The starting design is a 115-residue nanobody (VHH) that sits against a mostly helical surface of its target, a DUF1232 domain-containing protein from Flexivirga, using all three CDR loops and part of its framework.

Target sequence: MGDAIEGIGLARLLASASFRRSREVAAQLAGDAAGLRQLLADVERKVFAVGSLTSSPRGVHVDIAGAMVEAHLEELTEPGLTAERRAVLTSDPRPRVVIAALHYLVTERDVVPDWLPTGHLDDLLVLQWASDVARGDLPLV

Starting nanobody: QVQLQESGGGLVQPGGSLRLSCAASGSLESFIFFGWYRQPPGKQREWVATILKNGRIHYADSVKGRFAISRDNAKNTVYLQMNDLKPEDTAVYYCNALHGLQESWGQGTQVTVSS

Predicted complex (target, then binder):
């Protein structure tokens, strides 16, 4: 019901220059442990500064995305990581889409001011989409 | 491949309580998150609760204050304590989890809230 309106807006968000830039940054970050740590720190700062991100049901997608990137970072920094395994991790499109969504969240380019109740709806919709894509989420039955 | 199995469902009167369990075939420490979803009769599956690896918890507005998700790593089990149950809580409840970006789902357990 509400998803039909969100779906139309989501397609425009995903095609936007802002999100395209976030995807380009994500491709660079996918193998960059220091950059990923900074991204996660920026996410924590955003969550602290914007209480509405944590108080809505869609706020779970911020934490899920963060946890996915933390797991990716843990693999990148594992002792004994081979060059072959690193190449596999950095080329995987699933962590990249999640990284892009988090970069989009922390990048200041919102048309709607952050202090308005709907100021981060586009960010949360992008994060929900990215999580669903990365998980390959299909219902059982 | 990790398997999830729910249990603890049943018939309960309005205002009653049930505790659902979700047993995992592997170690819980490797999971990014665990969650509960439910599918009411004739409706789409809907999210209920999530517990993250770092212990952070989220609930759907419809269950906040009545349901509690928790985990026991020693038993490889995640729980959903459901209190003050209402007829609209009637559904098949599914446990799900994310392990290395691979999503796993249980087969579901029926919860029926009826007088």
């Amino acid at each position: 019901m509400g998803d039909a309106i969100e779906g139309i807006g989501l397609a425009r968000l995903l095609a936007s220059a802002s999100f395209r830039r976030s995807r380009e940054v994500a491709a660079q970050l996918a193998g960059d442990a220091a950059g990923l740590r900074q991204l996660l720190a920026d996410v924590e700062r955003k969550v602290f500064a914007v209480g509405s991100l944590t108080s809505s049901p869609r706020g779970v997608h911020v934490d899920i995305a963060g946890a996915m990137v933390e797991a990716h970072l843990e693999e990148l920094t594992e002792p004994g990581l081979t060059a072959e395994r690193r190449a596999v991790l950095t080329s995987d499109p699933r962590p990249r889409v999640v990284i892009a969504a988090l970069h989009y969240l922390v990048t200041e380019r919102d048309v709607v001011p952050d202090w308005l109740p709907t100021g981060h709806l586009d960010d949360l919709l992008v994060l929900q989409w990215a999580s669903d894509v990365a998980r390959g989420d299909l219902p059982l039955v | 491949q990790v398997q999830l199995q729910e249990s603890g469902g049943g018939l309960v009167q309005p205002g009653g309580s049930l505790r659902l369990s979700c047993a995992a075939s592997g170690s819980l420490e490797s999971f990014i998150f665990f969650g509960w979803y439910r599918q009411p009769p004739g409706k789409q599956r809907e999210w209920v609760a999530t517990i993250l690896k770092n212990g952070r918890i989220h609930y759907a507005d419809s269950v906040k204050g009545r349901f509690a998700i928790s985990r026991d790593n020693a038993k490889n089990t995640v729980y959903l304590q459901m209190n003050d149950l209402k007829p609209e809580d009637t559904a098949v409840y599914y446990c799900n989890a994310l392990h290395g970006l691979q999503e796993s789902w249980g087969q579901g357990t029926q919860v029926t809230v009826s007088s």

Numbering runs sequentially along each chain and follows no antibody scheme. In the binder's CDR1, I32 rests on target A67, M68 and A71, and F33 on target I64. In CDR2, T50 and H58 meet target V60, and L52 lies against target D63 and I64. That aspartate also takes a hydrogen bond from binder H58 and a salt bridge from binder R56. Framework W47 covers target P57 and V60, with binder D61 also touching P57. In CDR3, L98 contacts target M68 and R135, L101 sits among target M68, R94 and P95, and E103 pairs with target R135 while lying near the like-charged target D137.

All structures and effects on binding are computational judgments from predicted models, not measurements. Each round alters the baseline, the best design so far, and its substitutions are kept only if binding is predicted to improve.

Round 1 changes I to M at position 32, F to L at position 33 and R to K at position 56, and is predicted to impair binding. Binder M32 keeps target A71 but loses A67 and M68. The new L33 still touches target I64, and K56 preserves the salt bridge to target D63. Elsewhere, binder W47 and L52 lose target P57 and I64, respectively. Thinner hydrophobic packing is a plausible cause, though no single substitution can be blamed.

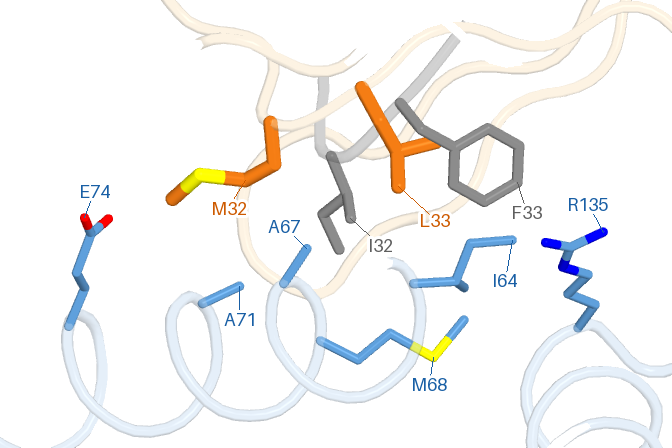
I to M at position 32 and F to L at position 33, with old side chains in gray, new ones in orange and target residues, including I64, A67, M68 and A71, in blue. Each close-up shows one of several predicted models, with close polar atoms joined by dashes; some don't hold up in repeat predictions, and the text doesn't count them.

Round 2 combines F to M at position 33, R to F at position 56 and N to L at position 96. Predicted binding is severely impaired, and the nanobody cannot be placed reliably. Phenylalanine cannot replace the salt bridge to target D63, but the changes at binder F33, which lies on target I64, and N96, which grazes target R135, may also contribute.

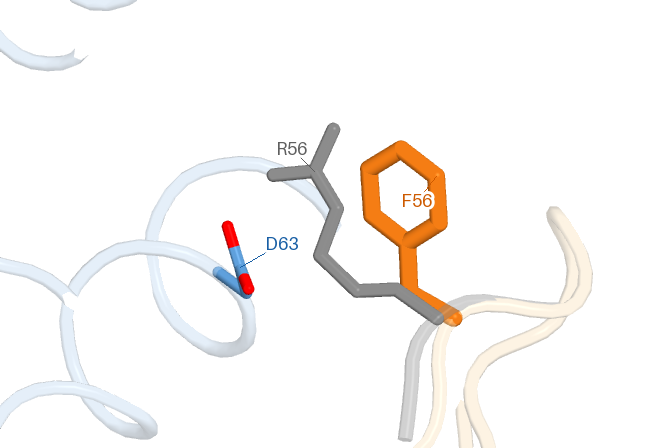
R to F at position 56, with target D63.

In round 3, L to I at position 101 is predicted to impair binding sharply. Leucine nestles against target M68, R94 and P95, whereas isoleucine only skims target D92 and R94. The two are isomers with similar hydrophobicity, so shape is the likely issue: branching next to the backbone may keep the side chain from settling into this patch.

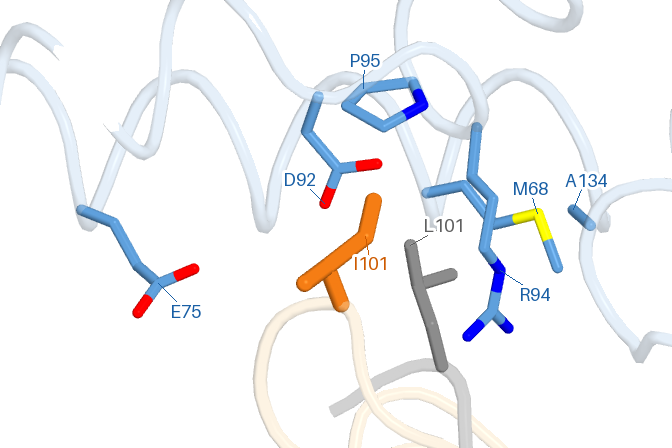
L to I at position 101, with target M68, D92, R94 and P95.

Round 4, R to V at position 56, brings a large predicted impairment of binding. The salt bridge to target D63 disappears, valine hardly reaches that residue, and binder W47 slips off target P57. The exposed carboxylate appears to call for a long, positively charged partner, and valine offers neither length nor charge.

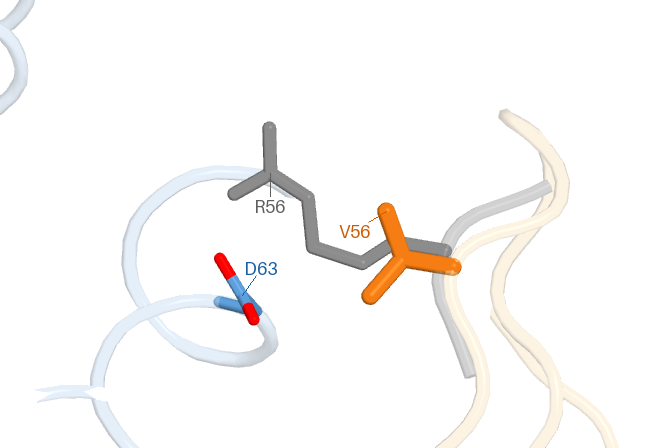
R to V at position 56, with target D63.

Round 5 substitutes E to K at position 103 and is predicted to impair binding greatly. Glutamate forms a salt bridge with target R135, while the lysine variant yields no dependable complex. Although a positive charge might suit nearby target D137, the result suggests that pairing with the arginine matters more.

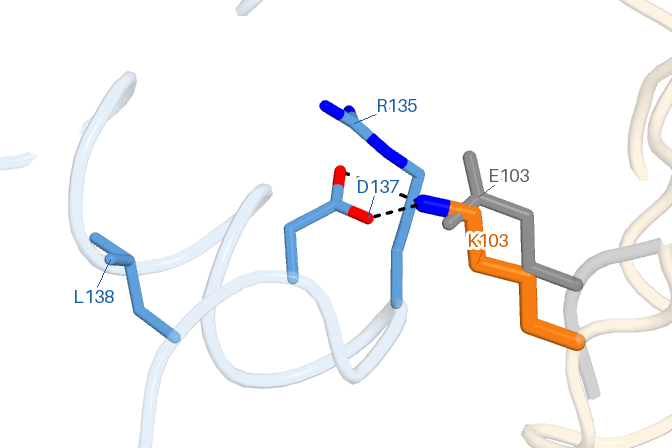
E to K at position 103, with target R135 and D137.

Round 6 introduces T to A at position 50, L to F at position 101 and E to L at position 103, which together are predicted to impair binding. Binder A50 nearly loses target V60, and L103 lies against target R135 without a salt bridge. Binder F101 retains the leucine's contacts and adds target A134. The losses may outweigh that gain, but the effects cannot be separated.

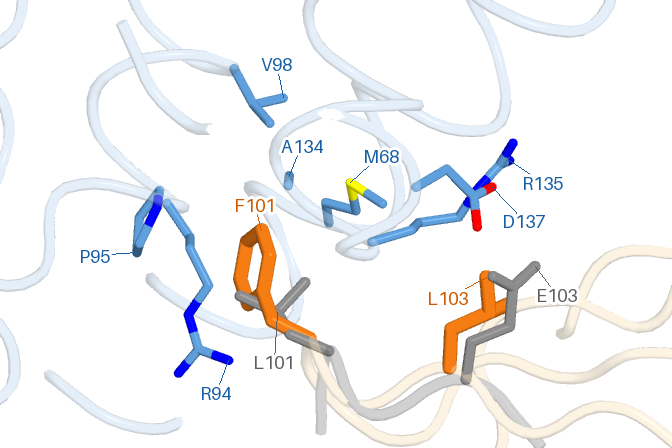
L to F at position 101 and E to L at position 103, with target M68, R94, P95, A134 and R135.

In round 7, L to N at position 98 is predicted to improve binding. Asparagine gives up the leucine's contact with target M68 but stays against target R135 and hydrogen bonds to it. Binder N96 gains a hydrogen bond to the same arginine, while L52 loses target I64. A polar amide probably suits the charged guanidinium group better than a hydrocarbon does. This variant becomes the baseline.

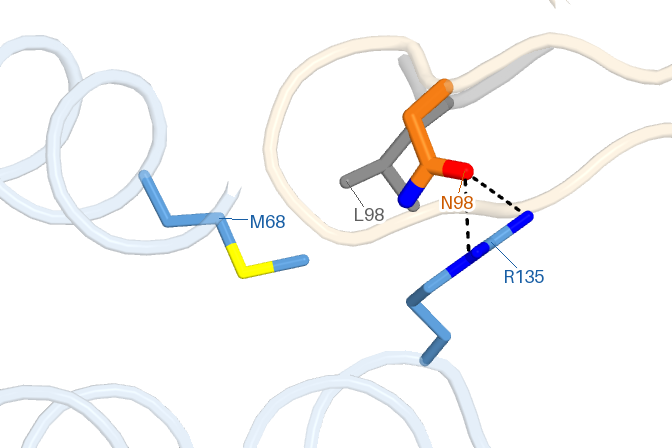
L to N at position 98, with target M68 and R135.

Round 8 changes L to G at position 52, and predicted binding is heavily impaired. The baseline leucine leans on target D63, while the glycine variant has no trustworthy placement. Removing the side chain eliminates that packing and may also loosen CDR2, which carries the other partners of the aspartate.

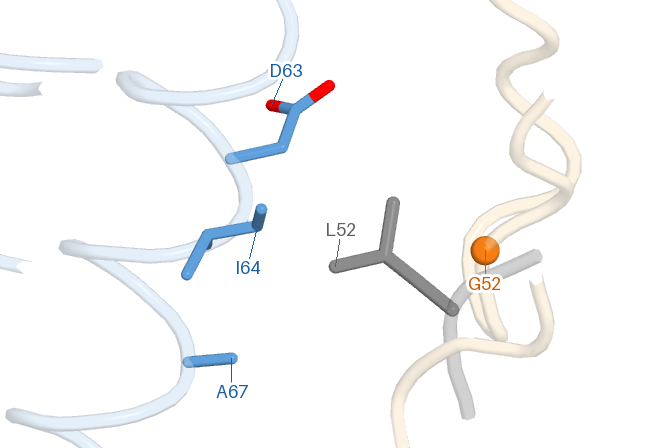
L to G at position 52, with target D63, I64 and A67.

Round 9, L to T at position 52, is also predicted to impair binding strongly. Again no reliable complex emerges. Threonine is shorter and more polar than leucine, and taken with glycine it suggests that this position needs hydrophobic bulk reaching the target helix around D63.

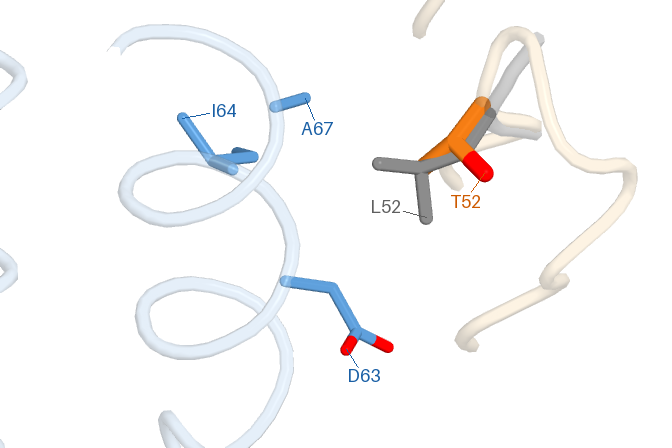
L to T at position 52, overlaid on the baseline pose, with target D63, I64 and A67.

Round 10 joins H to W at position 58, N to W at position 98 and L to E at position 101. The set is predicted to impair binding severely and leaves the binding mode unresolved. In the baseline, binder H58 hydrogen bonds to target D63 and the backbone of T54, N98 bonds to target R135, and L101 covers target M68, R94, P95 and A134. Bulky rings at the two polar sites or a charge in the packing site could each be responsible.

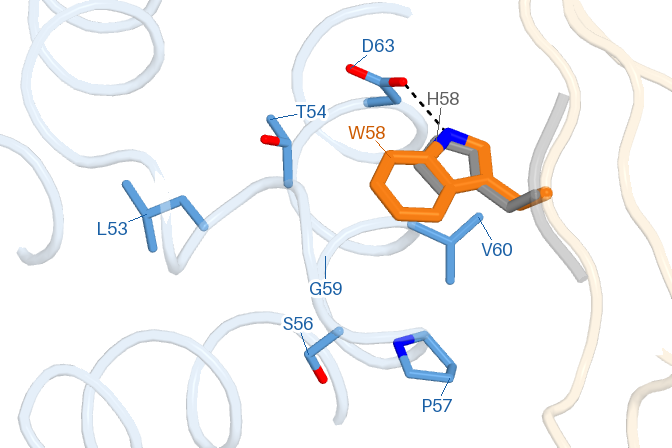
H to W at position 58, with target T54, V60 and D63.

In round 11, G to K at position 100 leaves predicted binding essentially unchanged. Glycine has no consistent partner, whereas lysine reaches target E75 and forms a salt bridge. However, binder N98 loses its packing against target R135, and L101 loses target P95, so gains and losses may cancel. The baseline keeps its glycine.

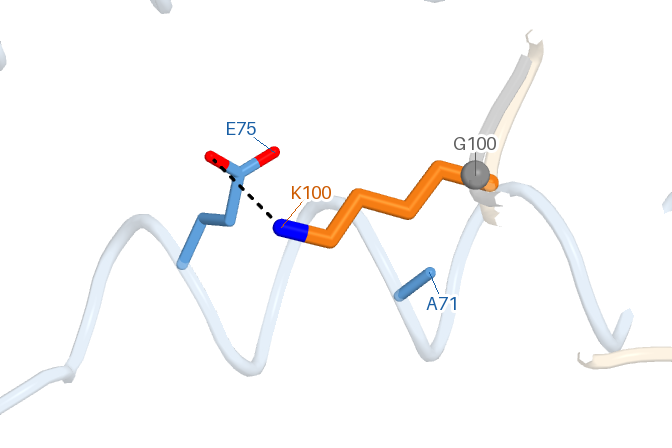
G to K at position 100, with target A71 and E75.

Round 12 substitutes L to Y at position 101, with little predicted effect on binding. Tyrosine covers the same target residues, M68, R94, P95 and A134, and adds a hydrogen bond to the M68 backbone. The patch seems to accept a large aromatic ring, but the added bond brings no evident benefit, and the baseline stands.

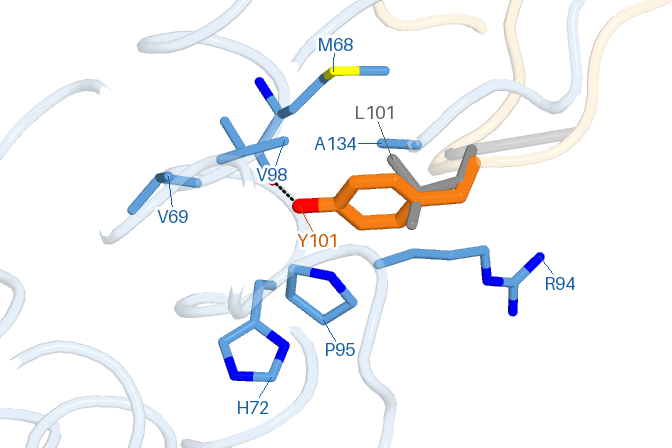
L to Y at position 101, with target M68, R94, P95 and A134.

With T to Y at position 50, round 13 is predicted to impair binding greatly. Threonine fits against target V60, while the tyrosine variant cannot be positioned with confidence. The much larger ring may be hard to accommodate without disturbing neighboring contacts.

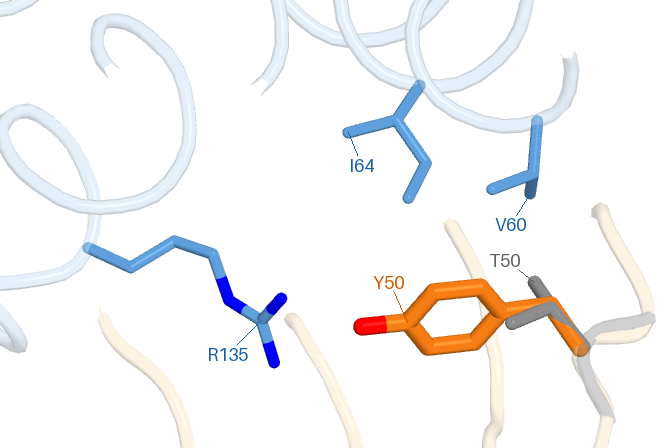
T to Y at position 50, overlaid on the baseline pose, with target V60, I64 and R135.

Round 14 changes E to V at position 103, and the predicted impairment of binding is large. Valine still touches target R135 but cannot form the salt bridge. Binder N96 also loses its hydrogen bond to that arginine, and binder H58 lets go of target T54. The charge pair may therefore help seat the whole nanobody.

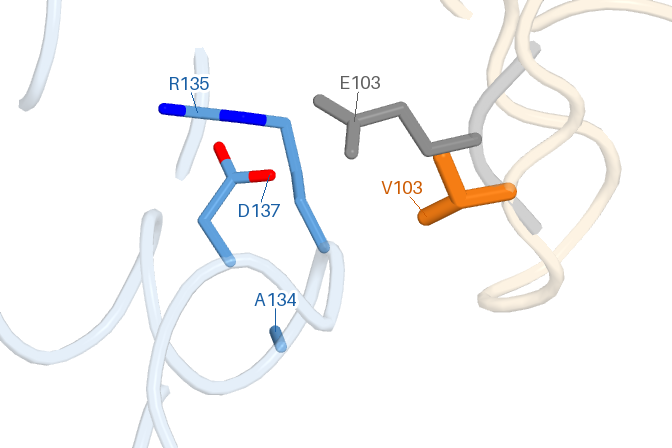
E to V at position 103, with target A134, R135 and D137.

Round 15 combines G to K at position 100, L to Y at position 101 and E to D at position 103, and is predicted to improve binding. Binder K100 pairs with target E75 despite the nearby positive charge of target R85, Y101 keeps the leucine's packing partners, and the shorter D103 preserves the salt bridge to target R135. Binder L52 regains target I64, while N96 and N98 lose their hydrogen bonds to target R135, and N98 its packing too.

The first two substitutions are about neutral individually and the third is untested alone, so the gain could come from the aspartate or from the combination. All three join N98 in the baseline.

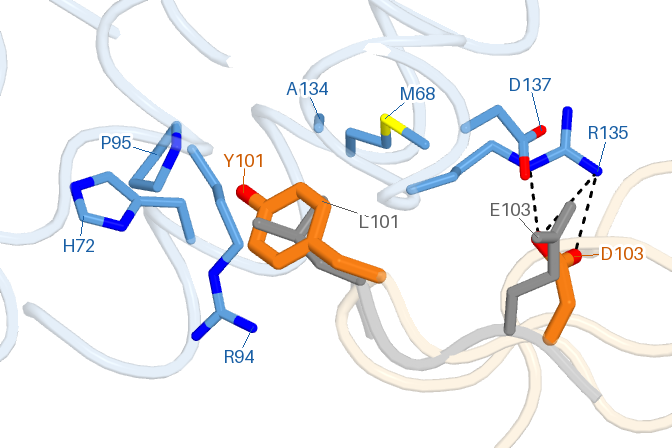
L to Y at position 101 and E to D at position 103, with target M68, R94, P95, R135 and D137.

In round 16, I to L at position 32 is predicted to improve binding. In the current baseline, isoleucine touches target A67 and M68. Leucine holds both and extends to target A71. Moving the branch farther from the backbone appears to fit this nonpolar helix face better, and the substitution is carried forward.

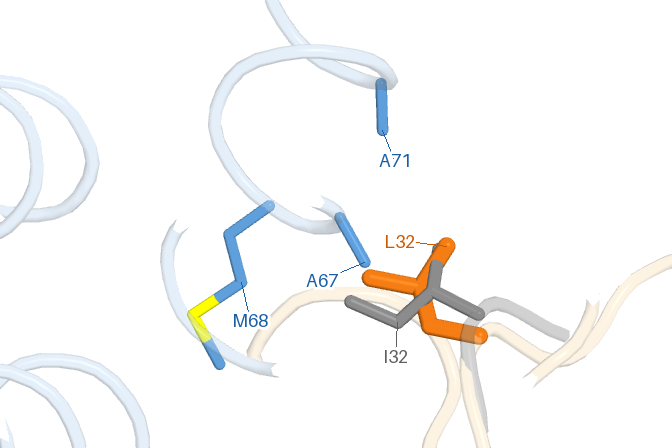
I to L at position 32, with target A67, M68 and A71.

Round 17 applies T to Y at position 50 to the updated baseline and is predicted to impair binding, though less drastically than in round 13. Tyrosine keeps target V60, adds target I64 and hydrogen bonds to target R135, while binder L32 loses target A67. These contacts do not readily explain the decline, although the ring's bulk may shift the fit nearby.

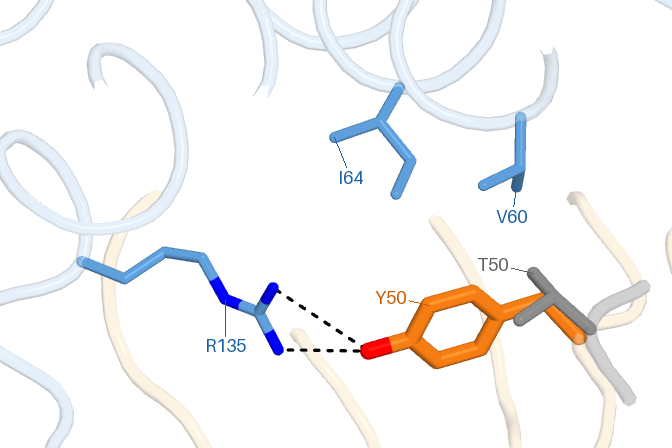
T to Y at position 50, with target V60, I64 and R135.

Round 18 substitutes Y to H at position 101, and predicted binding is impaired. Histidine stays on target R94 and P95, trades packing on target A134 for a hydrogen bond to its backbone, and loses target M68. Binder N96 and D103 gain contacts with target R135, but these apparently do not compensate for a smaller, more polar ring that misses the methionine.

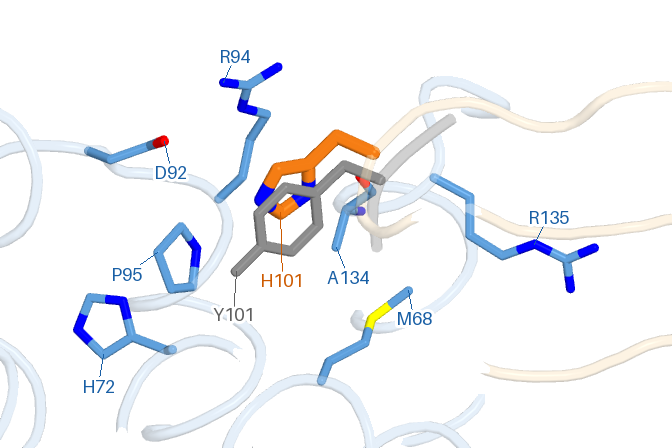
Y to H at position 101, with target M68, R94, P95 and A134.

The best design overall is the one from round 16, which has a confidently modelled interface and is predicted to bind far better than the start. It carries I to L at position 32, L to N at position 98, G to K at position 100, L to Y at position 101 and E to D at position 103.

Final nanobody: QVQLQESGGGLVQPGGSLRLSCAASGSLESFLFFGWYRQPPGKQREWVATILKNGRIHYADSVKGRFAISRDNAKNTVYLQMNDLKPEDTAVYYCNANHKYQDSWGQGTQVTVSS

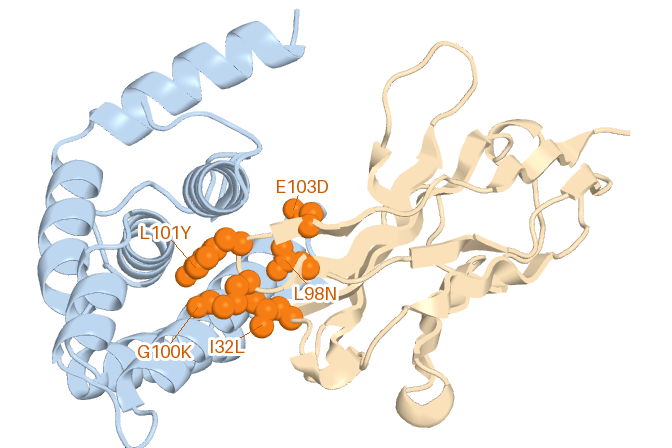
The final complex, with the target in pale blue, the binder in pale orange and side chains that differ from the start as orange spheres.

Against this target, the predictions favor well-fitted hydrophobic packing flanked by complementary charges. Binder L32 and F33 cover the helix face formed by target I64, A67, M68 and A71. Binder position 101 does best with leucine or tyrosine, which span target M68, R94, P95 and A134, whereas isoleucine and histidine both lose the methionine. Around target V60 and D63, the favored binder arrangement keeps W47, a compact T50, a hydrophobic L52, a positively charged R56 and a hydrogen-bonding H58.

The predictions also favor an acidic residue at binder position 103 to pair with target R135, even with target D137 close by. Asparagine is preferred to leucine at position 98, although its hydrogen bond does not persist in the final design, and lysine at position 100 reaches target E75 without helping on its own. The changes to avoid are removing the charge at position 56, removing or reversing it at 103, shrinking the side chain at 52 and placing a bulky tyrosine at 50.